Interviewer: The target is a membrane protein from an unclassified Caudoviricetes virus, possibly just one domain of it.

Target sequence: MDKKDVAIAASAIAITVLAVKLQDRTRKLDRLKKSARKLVNWTEIAQKVIRDTWEKHPELVGELPEDILVDISFYNIMTKEDLT

Starting nanobody, numbered sequentially: QVQLVESGGGLVQAGGSLRLSCGASGTGFIIWEDGWYRQASGKQRELVASITSLGSTEYADSVKGRFTISRDNAKNTVYLQMNSLKPEDTAVYYCKALVISGRRLERYWGQGTQVTVSS

Computed backbone of the complex, before any changes:
Amino acid sequence: MDKKDVAIAASAIAITVLAVKLQDRTRKLDRLKKSARKLVNWTEIAQKVIRDTWEKHPELVGELPEDILVDISFYNIMTKEDLT
Amino acid sequence: QVQLVESGGGLVQAGGSLRLSCGASGTGFIIWEDGWYRQASGKQRELVASITSLGSTEYADSVKGRFTISRDNAKNTVYLQMNSLKPEDTAVYYCKALVISGRRLERYWGQGTQVTVSS
Repeated sequence: MDKKDVAIAASAIAITVLAVKLQDRTRKLDRLKKSARKLVNWTEIAQKVIRDTWEKHPELVGELPEDILVDISFYNIMTKEDLT
Repeated sequence: QVQLVESGGGLVQAGGSLRLSCGASGTGFIIWEDGWYRQASGKQRELVASITSLGSTEYADSVKGRFTISRDNAKNTVYLQMNSLKPEDTAVYYCKALVISGRRLERYWGQGTQVTVSS
């Protein structure tokens, strides 16, 4: 096997390894997007319940917990297209 | 404090289109939800469309399929695209913002912009 044949075979192996790694990262990204979408859905439900409660009975809604402020702030920055 | 400024109102023929804008200015607030309301002469103010900070939208039945609410988070600006306008859409249109300031919800209104649809 001459040096040219060895170089072609090594290149084909490297391309195959990179393709497998890309597919694995694509699958992980898809799973993360699905998990993030579920979290957005629960946050949307909570946001609407708080808004509805506040508009009818503002005395029942005091200072909001730090966790929801952080979540709303984070989603306010993100593009919604990445989560749908 | 938050100030809301509406723009884009005016006179248009039936079947026409308008795009309303509402810019929010000020410091120390986080947008919770934006909405467009309208008040025709002699009527109560009614919800037209709303969009949460997460992008969830609601529409009045009378405008579904004709109006679209959207938001540019970078500019703190909400839009209402109004297509296929009818004379019954004539009203003063108000922007409303629900914001978080000091860990509490607060509501702000714009001054309103007139939309007139002639037949």

Designer: All structures and binding effects here are computed predictions, not measurements.

Interviewer: Is the nanobody with W32→L and S53→N predicted to bind more tightly or loosely than the start, our first reference?

Designer: More loosely. In CDR1, W32 rests against target Q47, I50, L64 and I72, while S53 in CDR2 hydrogen-bonds to Q47. The variant has no reliable pose, so the cause is unclear.

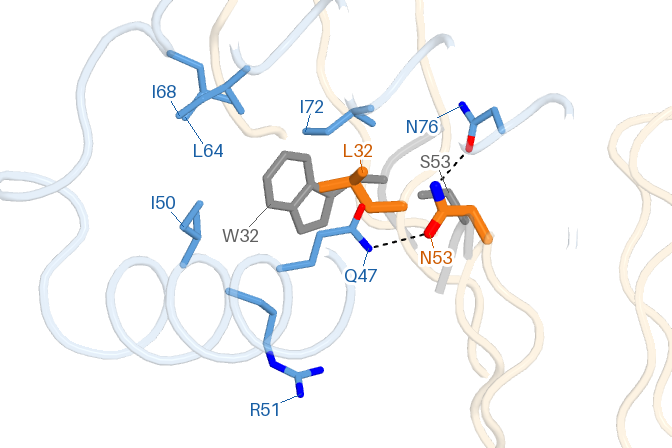
W32→L and S53→N near target Q47, I50 and I72, with old side chains gray, new ones orange and target residues blue. These views use one predicted model apiece and draw its polar contacts as dashes; only those that persist from model to model count as bonds in the text.

Interviewer: Is the prediction for S56→H with R107→L better, worse or a tie?

Designer: Far worse. S56 hydrogen-bonds to target K48, and R107 in CDR3 lies against target W54. Either contact may suffer, but the variant's placement is uncertain.

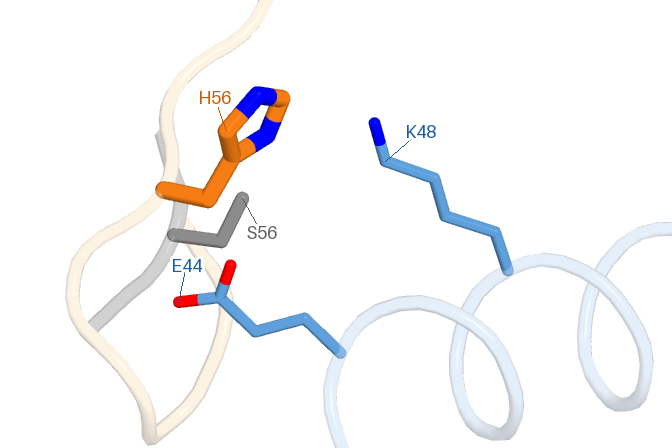
S56→H near target E44 and K48.

Interviewer: Do S53→N, L98→F and G102→N leave predicted binding better or worse?

Designer: Worse. L98 sits against target R51 and W54, where phenylalanine might be too bulky, while G102 only grazes target E63. With S53 also replaced and no dependable pose, that is a guess.

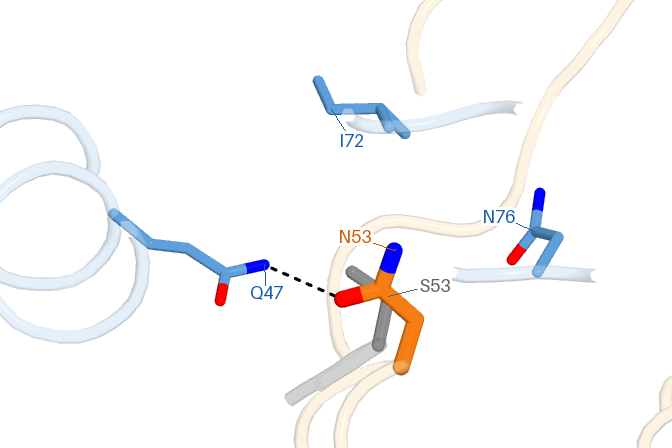
S53→N near target Q47, I72 and N76.

Interviewer: Is S101→L expected to improve binding, or is it a liability?

Designer: It improves predicted binding and becomes the reference. Neither side chain at this CDR3 position holds a steady target contact, so contacts don't explain the gain.

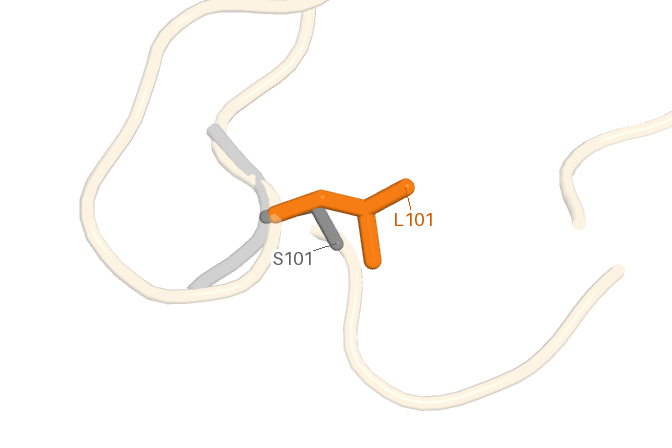
S101→L, with no target residue close enough to draw.

Interviewer: Would you class L54→G, L98→V and R107→S as affinity-enhancing, affinity-reducing or neutral?

Designer: Affinity-enhancing in the prediction, so all three carry forward. Valine keeps leucine's contacts with target R51 and W54. Glycine gives up most packing on target T43, E44 and Y75, and serine only brushes W54.

Elsewhere, binder W32 gains contact with target R51, and binder S53 with Y75, although the S56 hydrogen bond and binder K96's salt bridge to target E55 disappear. Smaller side chains may let the loops settle differently, but no replacement earns individual credit.

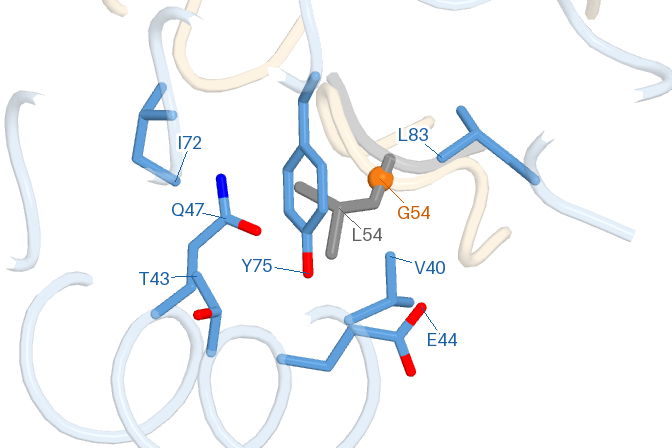
L54→G near target T43, E44 and Y75.

Interviewer: With V98→S and L105→R, is modelled binding tighter or looser?

Designer: Much looser, with no trustworthy pose. Both original residues touch target W54, and L105 also meets L64. Polar replacements probably suit this hydrophobic surface poorly.

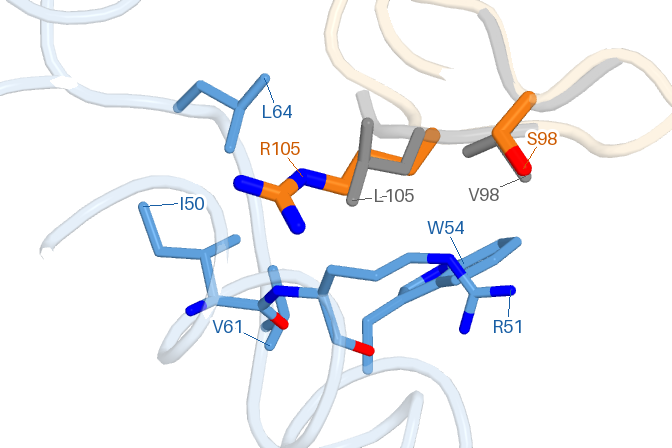
V98→S and L105→R laid onto the earlier pose, near target R51, W54 and L64.

Interviewer: How would you tag the prediction for E33→D, S53→N and E106→A?

Designer: Worse. Aspartate keeps the salt bridge to target R51. Asparagine keeps the hydrogen bond to Q47 but trades packing on Y75 for N76, and position 106 still skims W54. Binder I30 loses its hold on target I72, S73 and N76, though that need not be the cause.

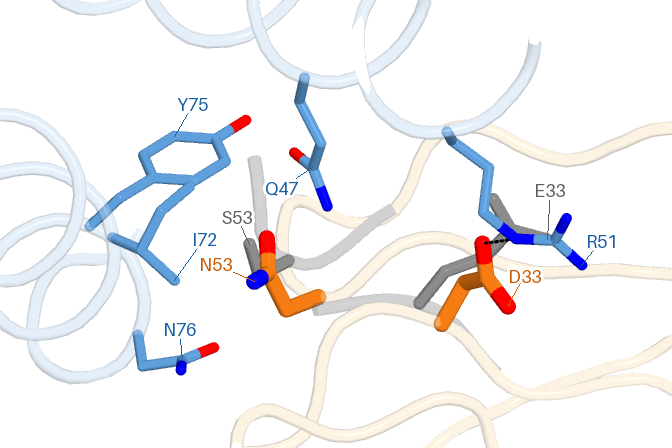
E33→D and S53→N near target Q47, R51, Y75 and N76.

Interviewer: Tell me how R103→N, R104→K, L105→V and S107→N affect predicted binding.

Designer: They leave it far worse. In the reference, R103 forms salt bridges with target E63 and E66, R104 lies along G62 and E63, L105 covers W54 and L64, and S107 is peripheral. Lost charge pairing and hydrophobic reach could both matter, but the variant cannot be placed reliably.

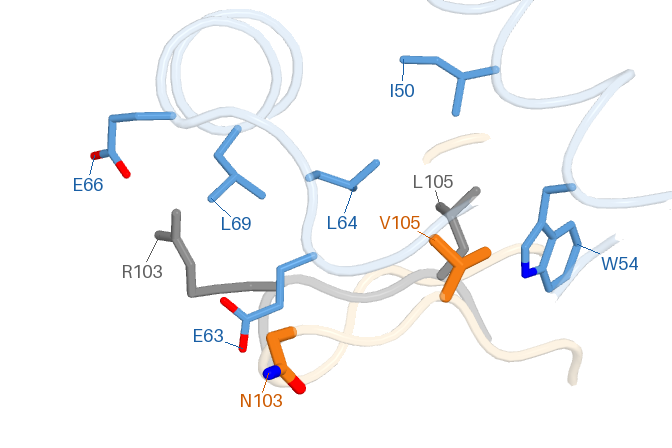
R103→N and L105→V laid onto the earlier pose, near target W54, E63, L64 and E66.

Interviewer: Are I31→G, W32→L, S53→N and E106→A expected to help or hurt?

Designer: They help predicted binding, giving a new reference. Glycine keeps the backbone hydrogen bond to target N76, which needs no side chain. Leucine surrenders tryptophan's broad packing and its backbone bond to Q47, and position 106 remains marginal. N53 now hydrogen-bonds to both Q47 and N76, as an amide can, and rests on Y75.

Binder K96 regains target E55, L105 reaches target I50, and framework N73 meets target K80, while I30 again loses packing. W32→L and S53→N fared worse as a pair earlier, so their value seems to depend on the surrounding residues.

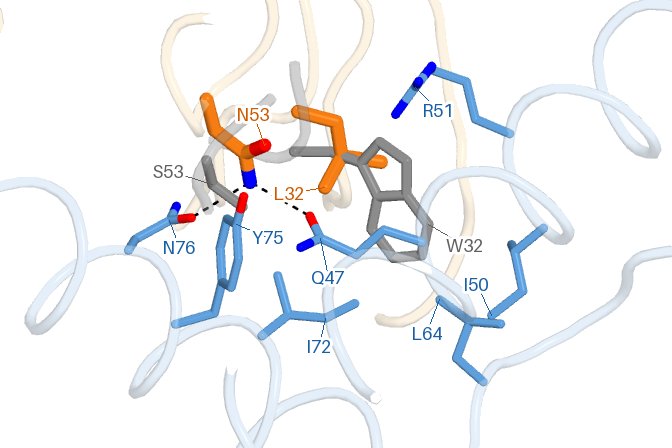
W32→L and S53→N near target Q47, I72, Y75 and N76.

Interviewer: How do the predictions classify I30→F, L32→T, G54→L and L105→Y?

Designer: Strongly affinity-reducing. Phenylalanine gains packing on target S73, threonine only grazes R51, leucine meets E44 and Y75, and tyrosine extends to R51 and V61. New hydrogen bonds form to target E44 and K80, but binder N53 loses Q47 and Y75. The added bulk may push CDR2 out of position.

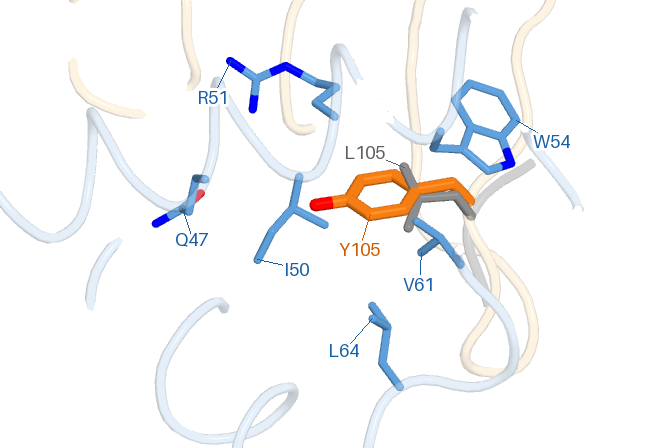
L105→Y near target I50, R51, W54, V61 and L64.

Interviewer: Should G31→V, I100→V, R103→Y and L105→V bind more tightly or loosely?

Designer: Much more loosely in the prediction, with no credible pose. G31 bonds to target N76 through its backbone, I100 touches target L64 and L69, R103 pairs with E63, and L105 covers I50, W54 and L64. Shortening the hydrophobic residues while removing the charge may undermine CDR3's grip.

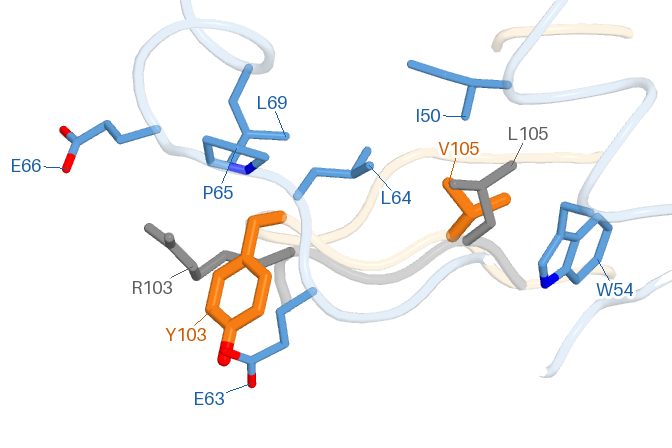
R103→Y and L105→V laid onto the earlier pose, near target W54, E63, L64 and E66.

Interviewer: Is N53→Q with A106→V and S107→T computed as better, worse or a tie?

Designer: Far worse. Glutamine's extra length might misalign the amide that links target Q47 and N76, and the other replacements add branching beside target W54. Without a firm pose, I can't separate these effects.

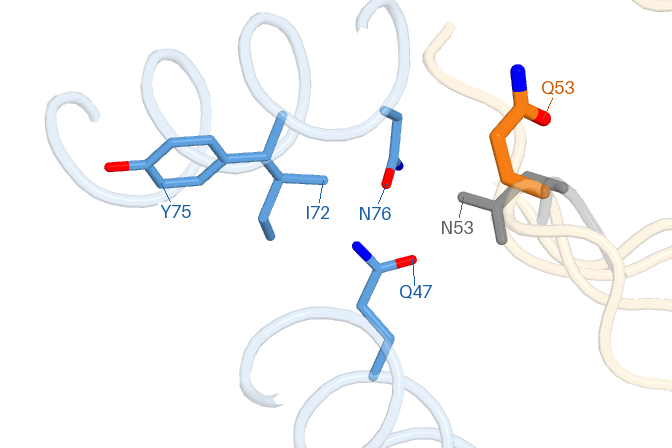
N53→Q near target Q47, Y75 and N76.

Interviewer: Do E33→R and N53→L leave predicted binding better or worse?

Designer: Far worse. Arginine puts a positive charge where E33 pairs with target R51, and leucine cannot make N53's side-chain hydrogen bonds. Both are plausible causes, though the variant's position is unresolved.

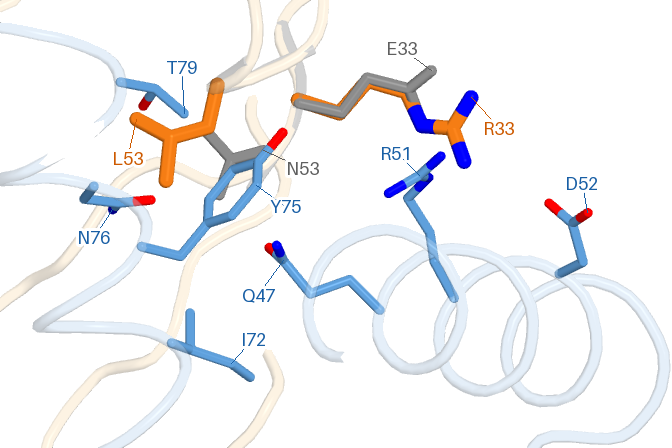
E33→R and N53→L laid onto the earlier pose, near target Q47, R51 and N76.

Interviewer: Is E33→D with G102→N a predicted improvement or a liability?

Designer: An improvement, and the new reference. The shorter aspartate keeps the salt bridge to target R51 and no longer sits close to the negative E55, which may ease repulsion. N102 has no lasting target contact. Binder I30 gains target L69, and L105 trades I50 for R51, though binder K96 now approaches that like-charged arginine. Both replacements appeared in earlier setbacks, so context probably matters.

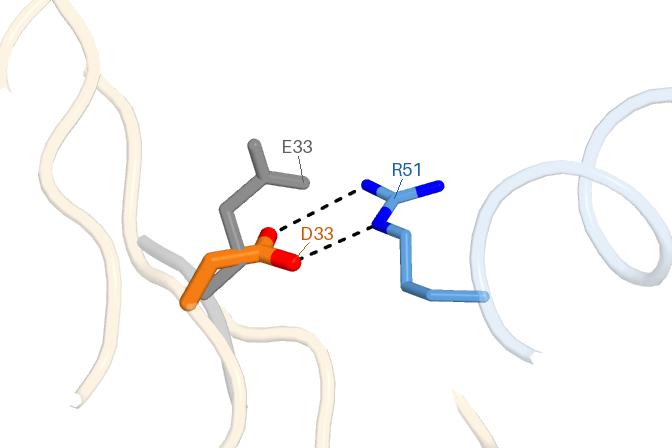
E33→D beside target R51.

Interviewer: What is the expected effect of L32→M, R103→V and L105→I on affinity?

Designer: A large reduction, with no convincing pose. L32 rests on target I72, R103 pairs with E66, and L105 fits against R51, W54 and L64. Valine cannot form that salt bridge, and the other replacements may spoil the fit despite staying hydrophobic.

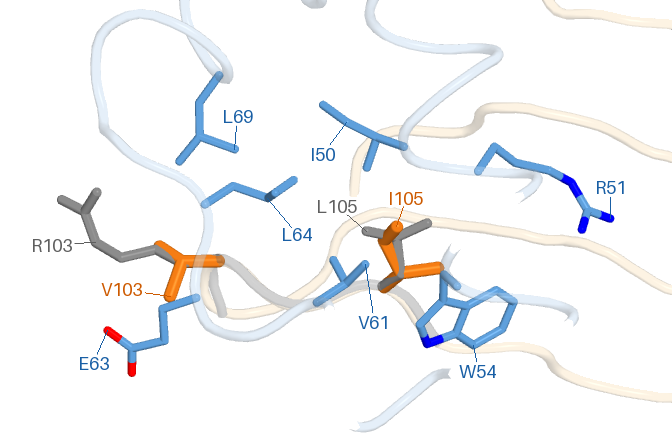
R103→V and L105→I laid onto the earlier pose, near target W54, E63, L64 and L69.

Interviewer: Is R103→Y alone predicted to bind more tightly or loosely?

Designer: Much more loosely. Tyrosine keeps the packing on target E63 and L69 and the backbone bond to L64, but the E66 salt bridge becomes a hydrogen bond. Binder R104 picks up a salt bridge to E63, while V98 loses target W54 and N53 loses its backbone bond to target T79. This acidic patch appears to want a positive charge at 103, consistent with every variant that removes it.

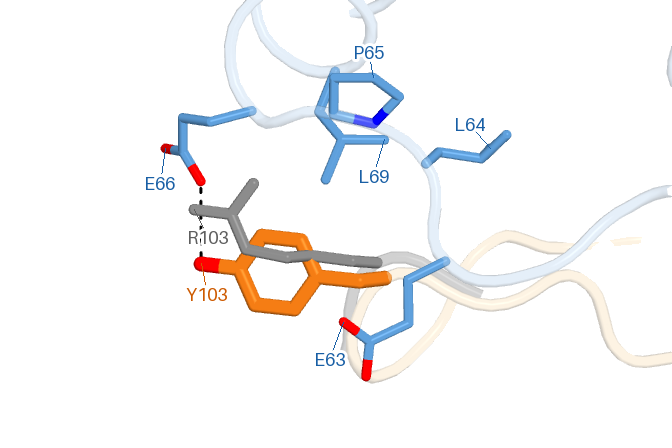
R103→Y near target E63, L64, E66 and L69.

Interviewer: Which design is best overall?

Designer: The current reference, predicted to bind far better than the start, with a confidently modelled interface. It carries I31→G, W32→L, E33→D, S53→N, L54→G, L98→V, S101→L, G102→N, E106→A and R107→S.

Final sequence: QVQLVESGGGLVQAGGSLRLSCGASGTGFIGLDDGWYRQASGKQRELVASITNGGSTEYADSVKGRFTISRDNAKNTVYLQMNSLKPEDTAVYYCKAVVILNRRLASYWGQGTQVTVSS

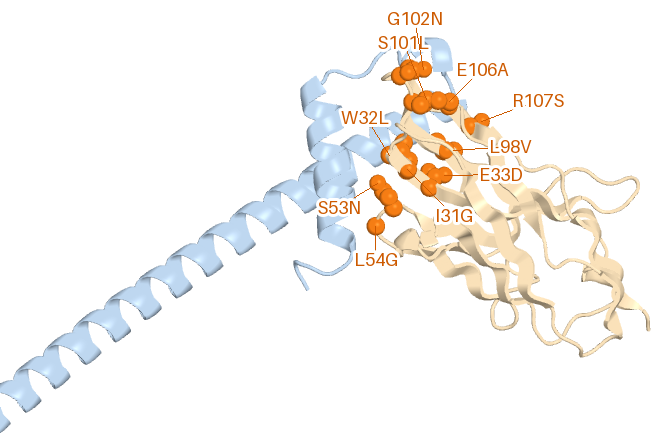
The final complex, with the target pale blue, the binder pale orange and side chains that differ from the start as orange spheres.

Interviewer: What does this target want from a binder?

Designer: The predictions favor arginine at binder position 103, facing target E63 and E66, and hydrophobic V98, I100 and L105 against the surface formed by target W54, L64 and L69. They also favor an acidic residue at 33 for target R51 and, with the final CDR1, asparagine at 53 linking target Q47 and N76. Binder I30 and L32 cover target I72, and small residues are tolerated at 31, 54, 106 and 107.

The clearest thing to avoid is losing R103. The predictions also discourage replacing L105, reversing the charge at 33, or putting a polar residue at 98, although those changes only appear alongside others.